The target was a bacterial YdcH family protein, possibly a single domain of it: MDMSAADPVRDELLKNNQEFRELVHQHEEHEKRLSELQHLSFPSDEEQLEETALKRQKLAIKDEIYAMMHHAQAGH

The starting binder was an antibody Fv: VH: QVQLVQSGAEVKKPGASVKVSCKAFGYTFTSRYIHWVRQAPGQGLEWVGWIKIPSGDTNYAQKFQGRVTMTRDTSISTAYMELSRLRSDDTAVYYCARIRVVNPSRVIWGQGTMVTVSS VL: DIQMTQSPSSVSASVGDRVTIACRASESVVRFLNWYQQRPGKAPQLLIYAASKLASGVPSRFSGSGSGTDFTLTINSLQPEDFATYYCQQNADDYMTFGGGTKLEIK

Here is the predicted structure of the unmutated complex.
């Protein structure tokens, strides 16, 4: 997700949409945990499972975030 | 308001097929998964599978492999579940649901579709 | 497939009681474990996610704990509206597997 670009649609959703804020927060938590797991030299089987599950979940969250932004941008 | 509306009750004979529809309102249908979950009378919840709406990719519980087909028509915001070679133990309420990967938003369930399989 | 086992299958309790419900996975689901409440004749509703986090609008008398294979749902000070069936459900893999359910009946 490109979080560095200024986007008035994103900013408006952050201000006015609780669901969007929760999705962005969950995406950030997944990113943080994935970074921790990806820095492990010898991850356990459980840590490998966690990483795989978080990658799958993060992709789904990102898709929802972009769909909400696209819907708001199109005026729907 | 976000809503999933399912097709009406069905009565079928053993060996037939049933196709249940699930129409989405009030959210962006094309970015989401739709899950199908069934519940036989007096029994627990049983996951049938999911469909990714953007791609049409599916994933079915092993028990239903070969008998279930999930599809969608994004032009009318509708998901479908078709179950073939019906048996009496397929009698259940079939739910569609939007189940998010994480919980910042409510799980949205359809009202359920009763499918009765009897000879 | 990951198997989810709930115990007990039913429990009878009085208003005000503390109730615990157990869920065990056949292999680790880390903390990817949800709890649902289903009132008679209604669709299930999400109660707890990520093992211990309350869904929006869920009263604080509900709590979840555990990680790996063993999980617990606790209801502190049982209320009449808590009379329902409770399901655990894992989402650690591409499948969603539910436990068999625990029916909570009021004495």
């Amino acid at each position: 997700m490109d979080m560095s670009a200024a986007d008035p649609v994103r900013d408006e959703l952050l201000k006015n949409n609780q669901e969007f804020r929760e999705l962005v927060h969950q995406h950030e938590e997944h990113e943080k945990r994935l970074s921790e797991l990806q820095h492990l030299s010898f991850p356990s089987d459980e840590e490998q499972l966690e990483e795989t599950a978080l990658k799958r979940q993060k992709l789904a969250i990102k898709d929802e975030i972009y769909a909400m932004m696209h819907h708001a941008q199109a005026g729907h | 308001q976000v809503q999933l509306v399912q097709s009406g009750a069905e009565v079928k004979k053993p060996g037939a097929s049933v196709k249940v529809s699930c129409k989405a309102f009030g959210y962006t249908f094309t970015s989401r998964y739709i899950h199908w979950v069934r519940q036989a009378p007096g029994q627990g919840l049983e996951w049938v599978g999911w469909i990714k709406i953007p791609s049409g990719d599916t994933n079915y519980a092993q028990k239903f492999q070969g008998r279930v087909t999930m599809t969608r028509d994004t032009s009318i915001s509708t998901a479908y579940m078709e179950l073939s070679r019906l048996r009496s133990d397929d009698t259940a309420v079939y739910y569609c649901a939007r189940i998010r990967v994480v919980n910042p938003s409510r799980v949205i369930w359809g009202q359920g579709t009763m499918v009765t399989v009897s000879s | 497939d990951i198997q989810m086992t709930q115990s007990p299958s039913s429990v009878s309790a009085s208003v005000g009681d503390r109730v615990t419900i157990a869920c065990r996975a056949s292999e680790s689901v880390v903390r990817f474990l949800n709890w649902y409440q289903q009132r008679p004749g209604k669709a299930p509703q999400l109660l707890i996610y990520a093992a211990s986090k309350l869904a929006s609008g869920v009263p604080s008398r509900f709590s979840g704990s555990g990680s790996g294979t063993d999980f617990t749902l606790t209801i502190n000070s049982l209320q009449p509206e808590d009379f329902a069936t409770y399901y655990c459900q894992q989402n650690a893999d591409d499948y969603m597997t539910f436990g068999g359910g625990t029916k909570l009946e009021i004495k």

The site was a helical surface where glutamates surrounded nonpolar residues such as Leu23, Ala53, Ala60 and Ala67. Heavy-chain arginines paired with Glu19 and Glu64, while the light chain covered the stretch from Glu46 to Gln57. Binder residues are prefixed H: or L: for the heavy or light chain, target residues have no prefix, and numbering is sequential along each chain.

Every structure and outcome here was computed, so all statements about binding are predictions. Each variant was compared with the template, the best design up to that point.

The first variant combined the swaps H:Ser105His and L:Ser28Arg, and ranked far lower. H:Ser105 had only grazed Glu22, while L:Ser28 had hydrogen-bonded to Glu46. An arginine might seem suited to that acidic neighbour, but the complex could not be modelled reliably, leaving the cause unclear.

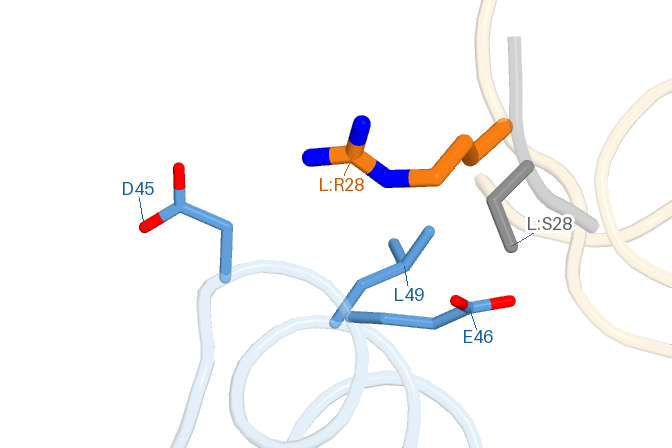
L:Ser28Arg near Asp45, Glu46 and Leu49, with the old side chain gray, the new one orange and target residues blue. These views use one predicted model apiece and draw its polar contacts as dashes; the description keeps to bonds found in a majority of the models.

H:Pro104Ile with L:Ala92Leu gave a predicted gain. In CDR-H3, proline had barely reached Glu22 and Gln26, whereas isoleucine packed against both and against Leu23. L:Leu92 kept the backbone hydrogen bond to Arg56. Fuller nonpolar packing is a plausible explanation, though neither swap was tested alone. Both entered the template.

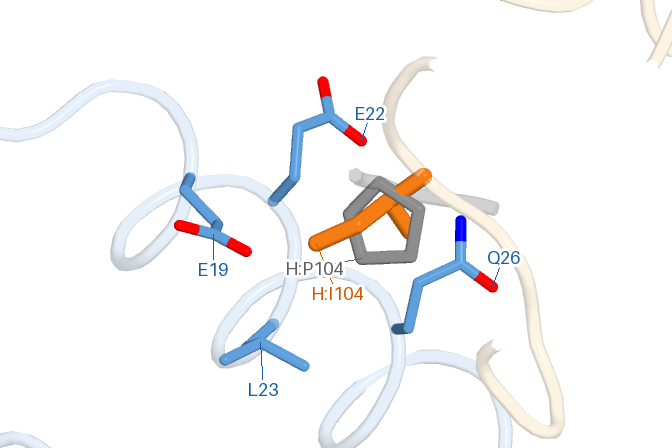
H:Pro104Ile beside Glu19, Glu22, Leu23 and Gln26.

Pairing L:Ser28Asp with L:Leu92Lys produced a large predicted loss. The old residues had hydrogen-bonded to Glu46 and Arg56, respectively, so each swap risked bringing like charges together. No trustworthy pose emerged against which to check that idea.

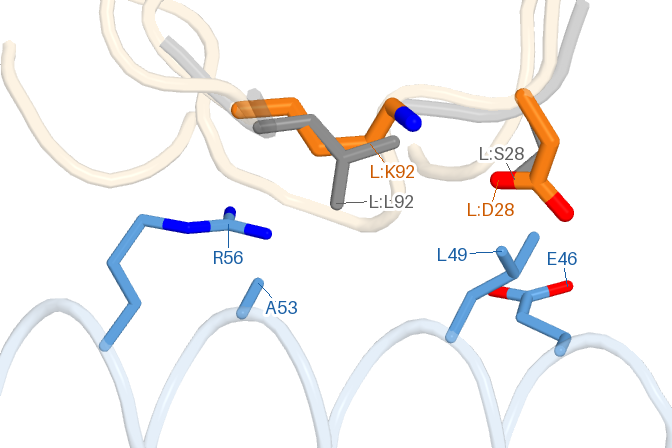
L:Leu92Lys and L:Ser28Asp with Glu46, Leu49, Ala53 and Arg56.

H:Arg98Lys left the ranking about the same. This CDR-H3 position traded a salt bridge with Glu19 for one with Glu64. Meanwhile H:Arg32 picked up Leu59 and Asp63, and H:Val101 lost Gln57. The rearrangement offered no clear advantage, and the template stood.

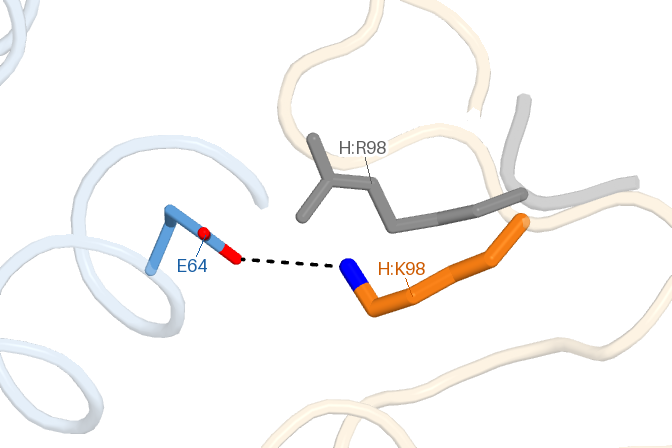
H:Arg98Lys near Glu64, with the old binder overlaid on the new pose.

H:Arg32Ser plus L:Asn91Thr also made little difference. Serine gave up CDR-H1's salt bridges to Glu19 and Glu64, and threonine lost CDR-L3 backbone hydrogen bonds to Arg56 and Gln57, while H:Arg100 gained packing against Leu23. Those bridges may have been worth little, as often happens when charges must shed water to pair.

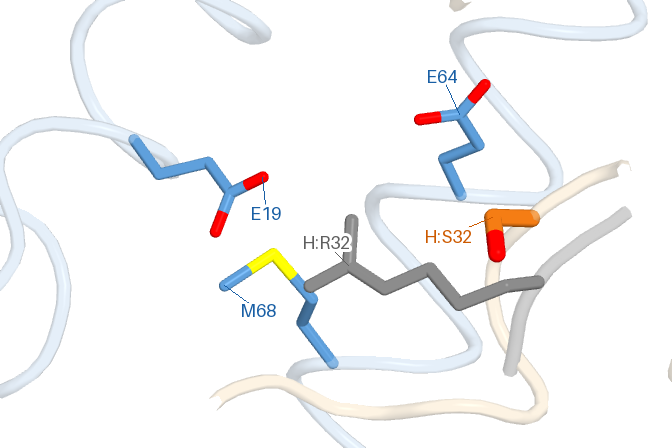
H:Arg32Ser alongside Glu19, Glu64 and Met68.

The variant carrying H:Val102Tyr and H:Ile104Val ranked roughly level with the template. H:Val102 had touched Gln57 and Ile61; tyrosine reached Leu23, Gln26, Ala60 and Ile61 and hydrogen-bonded to Glu64. The smaller H:Val104 lost Leu23, so the two effects may have cancelled.

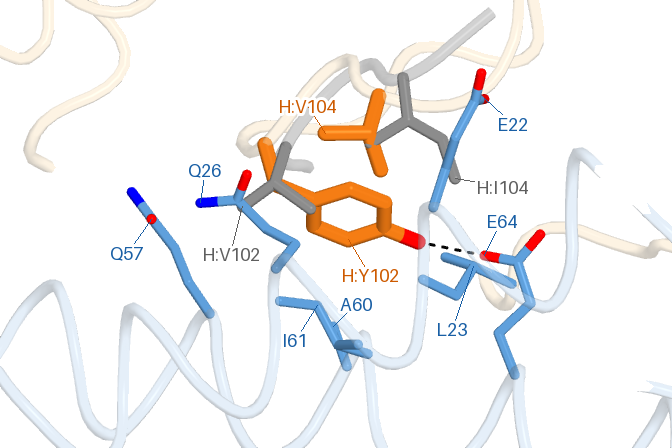
H:Val102Tyr and H:Ile104Val among Glu22, Leu23, Gln26, Gln57, Ala60, Ile61 and Glu64.

L:Lys53Asn was essentially neutral. It removed a CDR-L2 salt bridge to Glu29 and made no lasting contact in its place, suggesting that this charge pair contributed little.

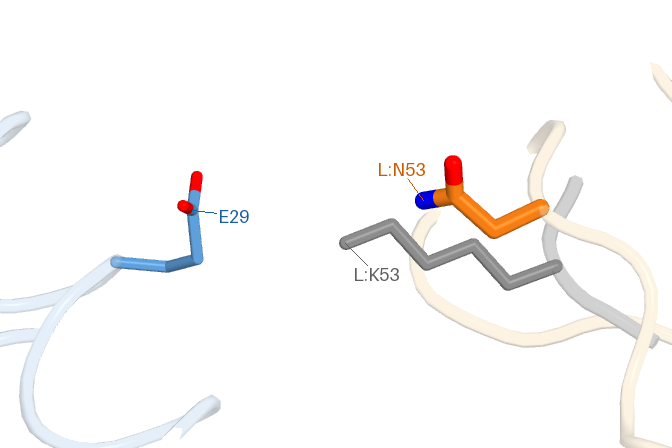
L:Lys53Asn and the target's Glu29.

With H:Thr28Pro, the ranking again held steady. Proline rested against His71 just as threonine had, and L:Val30 gained contact with Glu46. This CDR-H1 position apparently tolerated a rigid ring, but the template kept threonine.

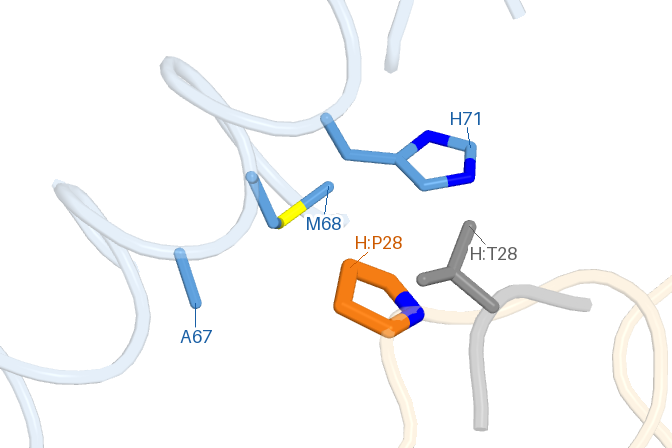
H:Thr28Pro near Ala67, Met68 and His71.

H:Arg100Val together with L:Val30Arg ranked far lower. H:Arg100 had packed against and formed salt bridges with Glu19 and Glu64, and L:Val30 had lain against Glu50. The variant had no dependable placement on the target. Removing a central charge, crowding CDR-L1, or both could have been responsible.

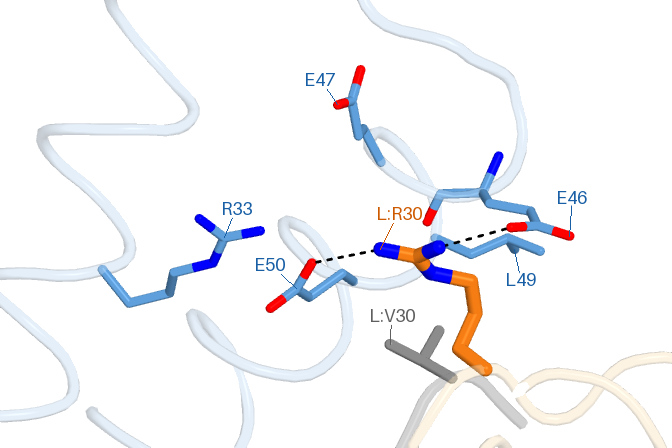
L:Val30Arg amid Arg33, Glu46, Glu47, Leu49 and Glu50.

H:Arg98Asn brought no appreciable change. The short, neutral side chain lost the Glu19 salt bridge and found no steady partner. Taken with the lysine result, this suggested that the bridge was dispensable.

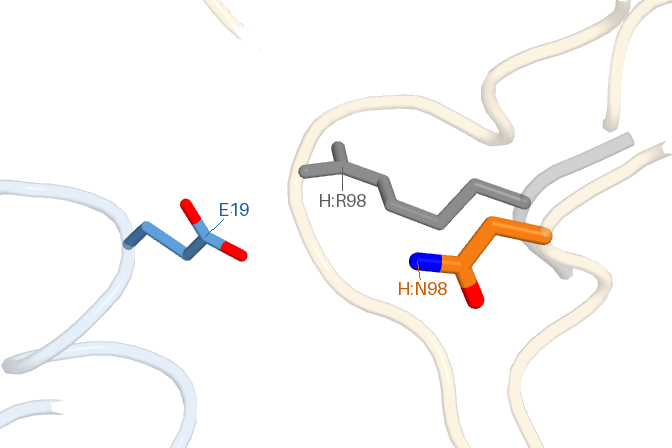
H:Arg98Asn shown with Glu19.

L:Val30Leu resulted in a predicted loss. Leucine kept Glu50 and added Glu46 and Leu49, but nearby L:Phe32 lost its own contact with Glu50. The longer side chain may have gained its reach at the expense of the aromatic ring's fit.

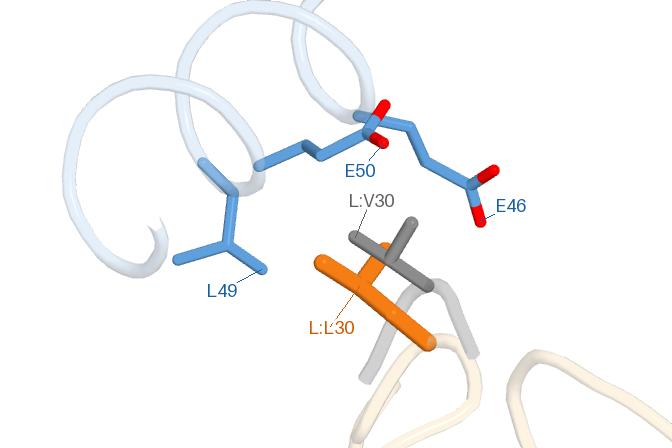
L:Val30Leu beside Glu46, Leu49 and Glu50.

H:Ser31Ala and H:Arg32Phe, neighbours in CDR-H1, together ranked higher. Alanine stayed against Ala67, and phenylalanine replaced the arginine's salt bridges with packing on Glu19, Leu23 and Glu64. H:Arg100 switched a salt bridge from Glu64 to Glu22. The ring probably suited the leucine and the glutamates' hydrocarbon stems, although the credit cannot be divided between the swaps. Both were carried forward.

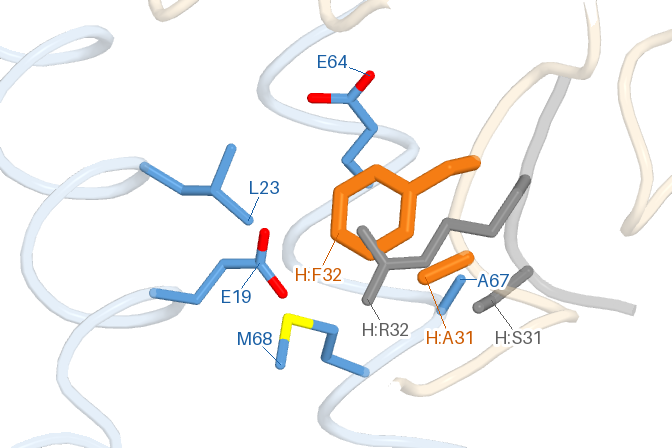
H:Arg32Phe and H:Ser31Ala with Glu19, Leu23, Glu64, Ala67 and Met68.

H:Pro54Asp ranked about even with this new template. Neither residue made a consistent target contact from this spot in CDR-H2, which may explain why the added charge was tolerated.

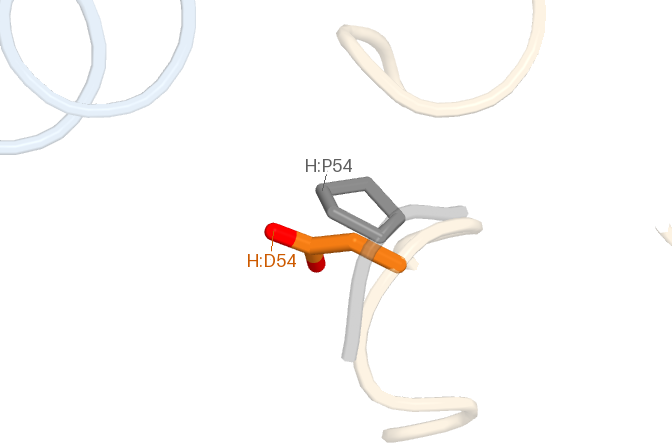
H:Pro54Asp, with no target residue close enough to draw.

A large predicted loss followed H:Arg98Phe with L:Phe32Tyr. L:Phe32 had covered Glu50, Ala53, Leu54 and Gln57, but tyrosine retained only Ala53 and Gln57. H:Phe98 lost the Glu19 bridge, and H:Phe32 slipped off Leu23. Since that bridge had seemed expendable earlier, likelier causes were the hydroxyl on L:Tyr32 or the bulk of H:Phe98.

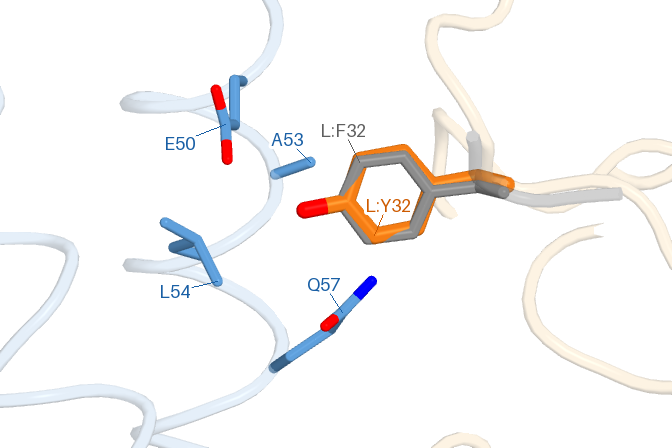
L:Phe32Tyr facing Glu50, Ala53, Leu54 and Gln57.

L:Asp93Gln yielded a predicted gain and joined the template. Its CDR-L3 backbone hydrogen bond to Arg56 persisted, while packing against Glu46 passed from L:Val30 to L:Ser28. These contacts do not explain the gain, though shedding a negative charge may have helped against so acidic a target.

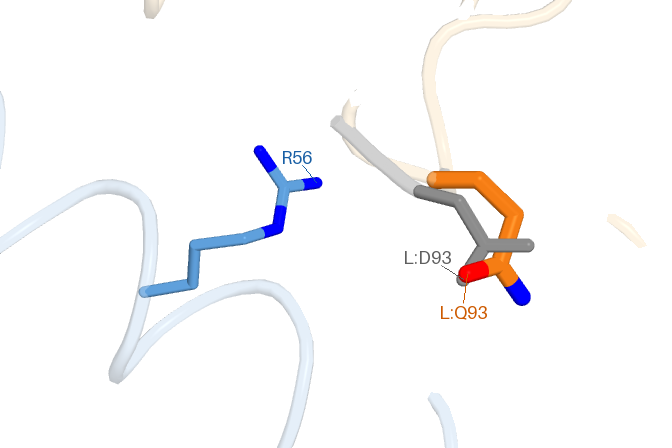
L:Asp93Gln next to Arg56.

H:Ala31Lys ranked much lower. Lysine still touched Ala67, but H:Phe32 lost Glu19 and Leu23, and H:Thr28 lost His71. New contacts from H:Arg100 and H:Ile104 did not compensate. A long, charged side chain seems to have unsettled CDR-H1 where serine and alanine had fitted.

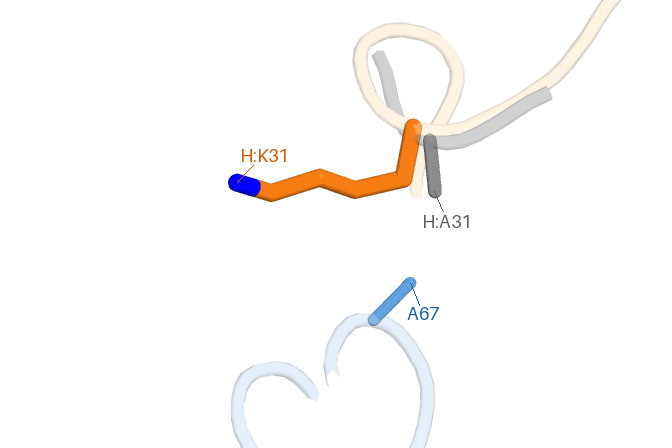
H:Ala31Lys near Ala67, with the old binder superimposed on the new pose.

H:Lys52Phe ranked higher and was kept. In CDR-H2, a salt bridge to Asp63 gave way to a ring lying against Asp63 and Glu64. H:Tyr33 also gained Ala60 and Glu64, and H:Ala31 reached Met68, suggesting that broader packing outweighed the lost charge pair.

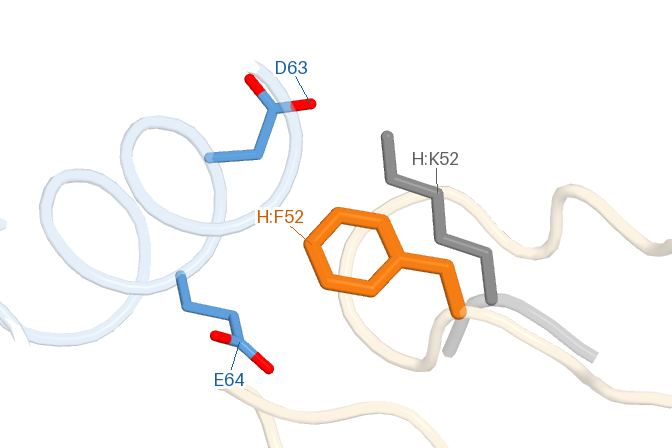
H:Lys52Phe beside Asp63 and Glu64.

That variant was the best overall, ranking far higher than the start, with a confidently predicted interface. It carried H:Ser31Ala, H:Arg32Phe, H:Lys52Phe, H:Pro104Ile, L:Ala92Leu and L:Asp93Gln.

Its sequence was: VH: QVQLVQSGAEVKKPGASVKVSCKAFGYTFTAFYIHWVRQAPGQGLEWVGWIFIPSGDTNYAQKFQGRVTMTRDTSISTAYMELSRLRSDDTAVYYCARIRVVNISRVIWGQGTMVTVSS VL: DIQMTQSPSSVSASVGDRVTIACRASESVVRFLNWYQQRPGKAPQLLIYAASKLASGVPSRFSGSGSGTDFTLTINSLQPEDFATYYCQQNLQDYMTFGGGTKLEIK

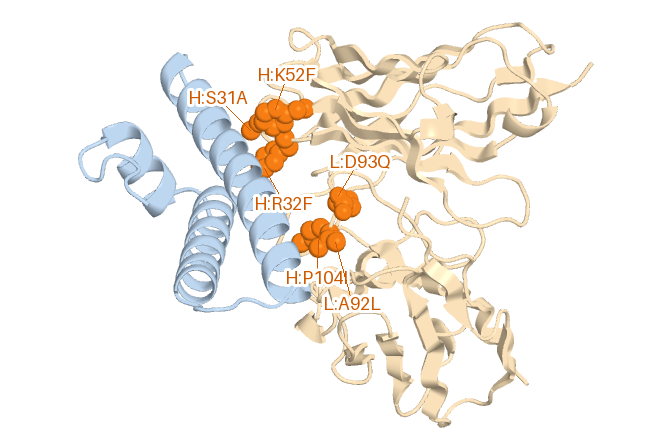
The whole final complex, with the target pale blue, the binder pale orange and side chains that differ from the start as orange spheres.

Despite the target's many acidic residues, the predictions favored close packing over the most salt bridges. On the heavy chain, that meant aromatic rings at H:32, H:33 and H:52 around Glu64, a small residue at H:31 against Ala67, and valines at H:101 and H:102 near Ala60 and Gln26. H:Arg100 supplied positive charge for Glu19 and Glu22. Isoleucine at H:104 arrived in a favored pair, though it was not among the final steady contacts.

On the light chain, the favored arrangement had serine at L:28 by Glu46, a compact valine at L:30, and phenylalanine at L:32 over Ala53 and Leu54. CDR-L3 held Arg56 and Gln57 through its backbone, with leucine at L:92 and neutral glutamine at L:93. The clearest things to avoid were lysine at H:31 and leucine at L:30. Paired swaps also cast doubt on new charges at L:28, L:30 or L:92, tyrosine at L:32, rings at H:98 or H:105, and removing H:Arg100.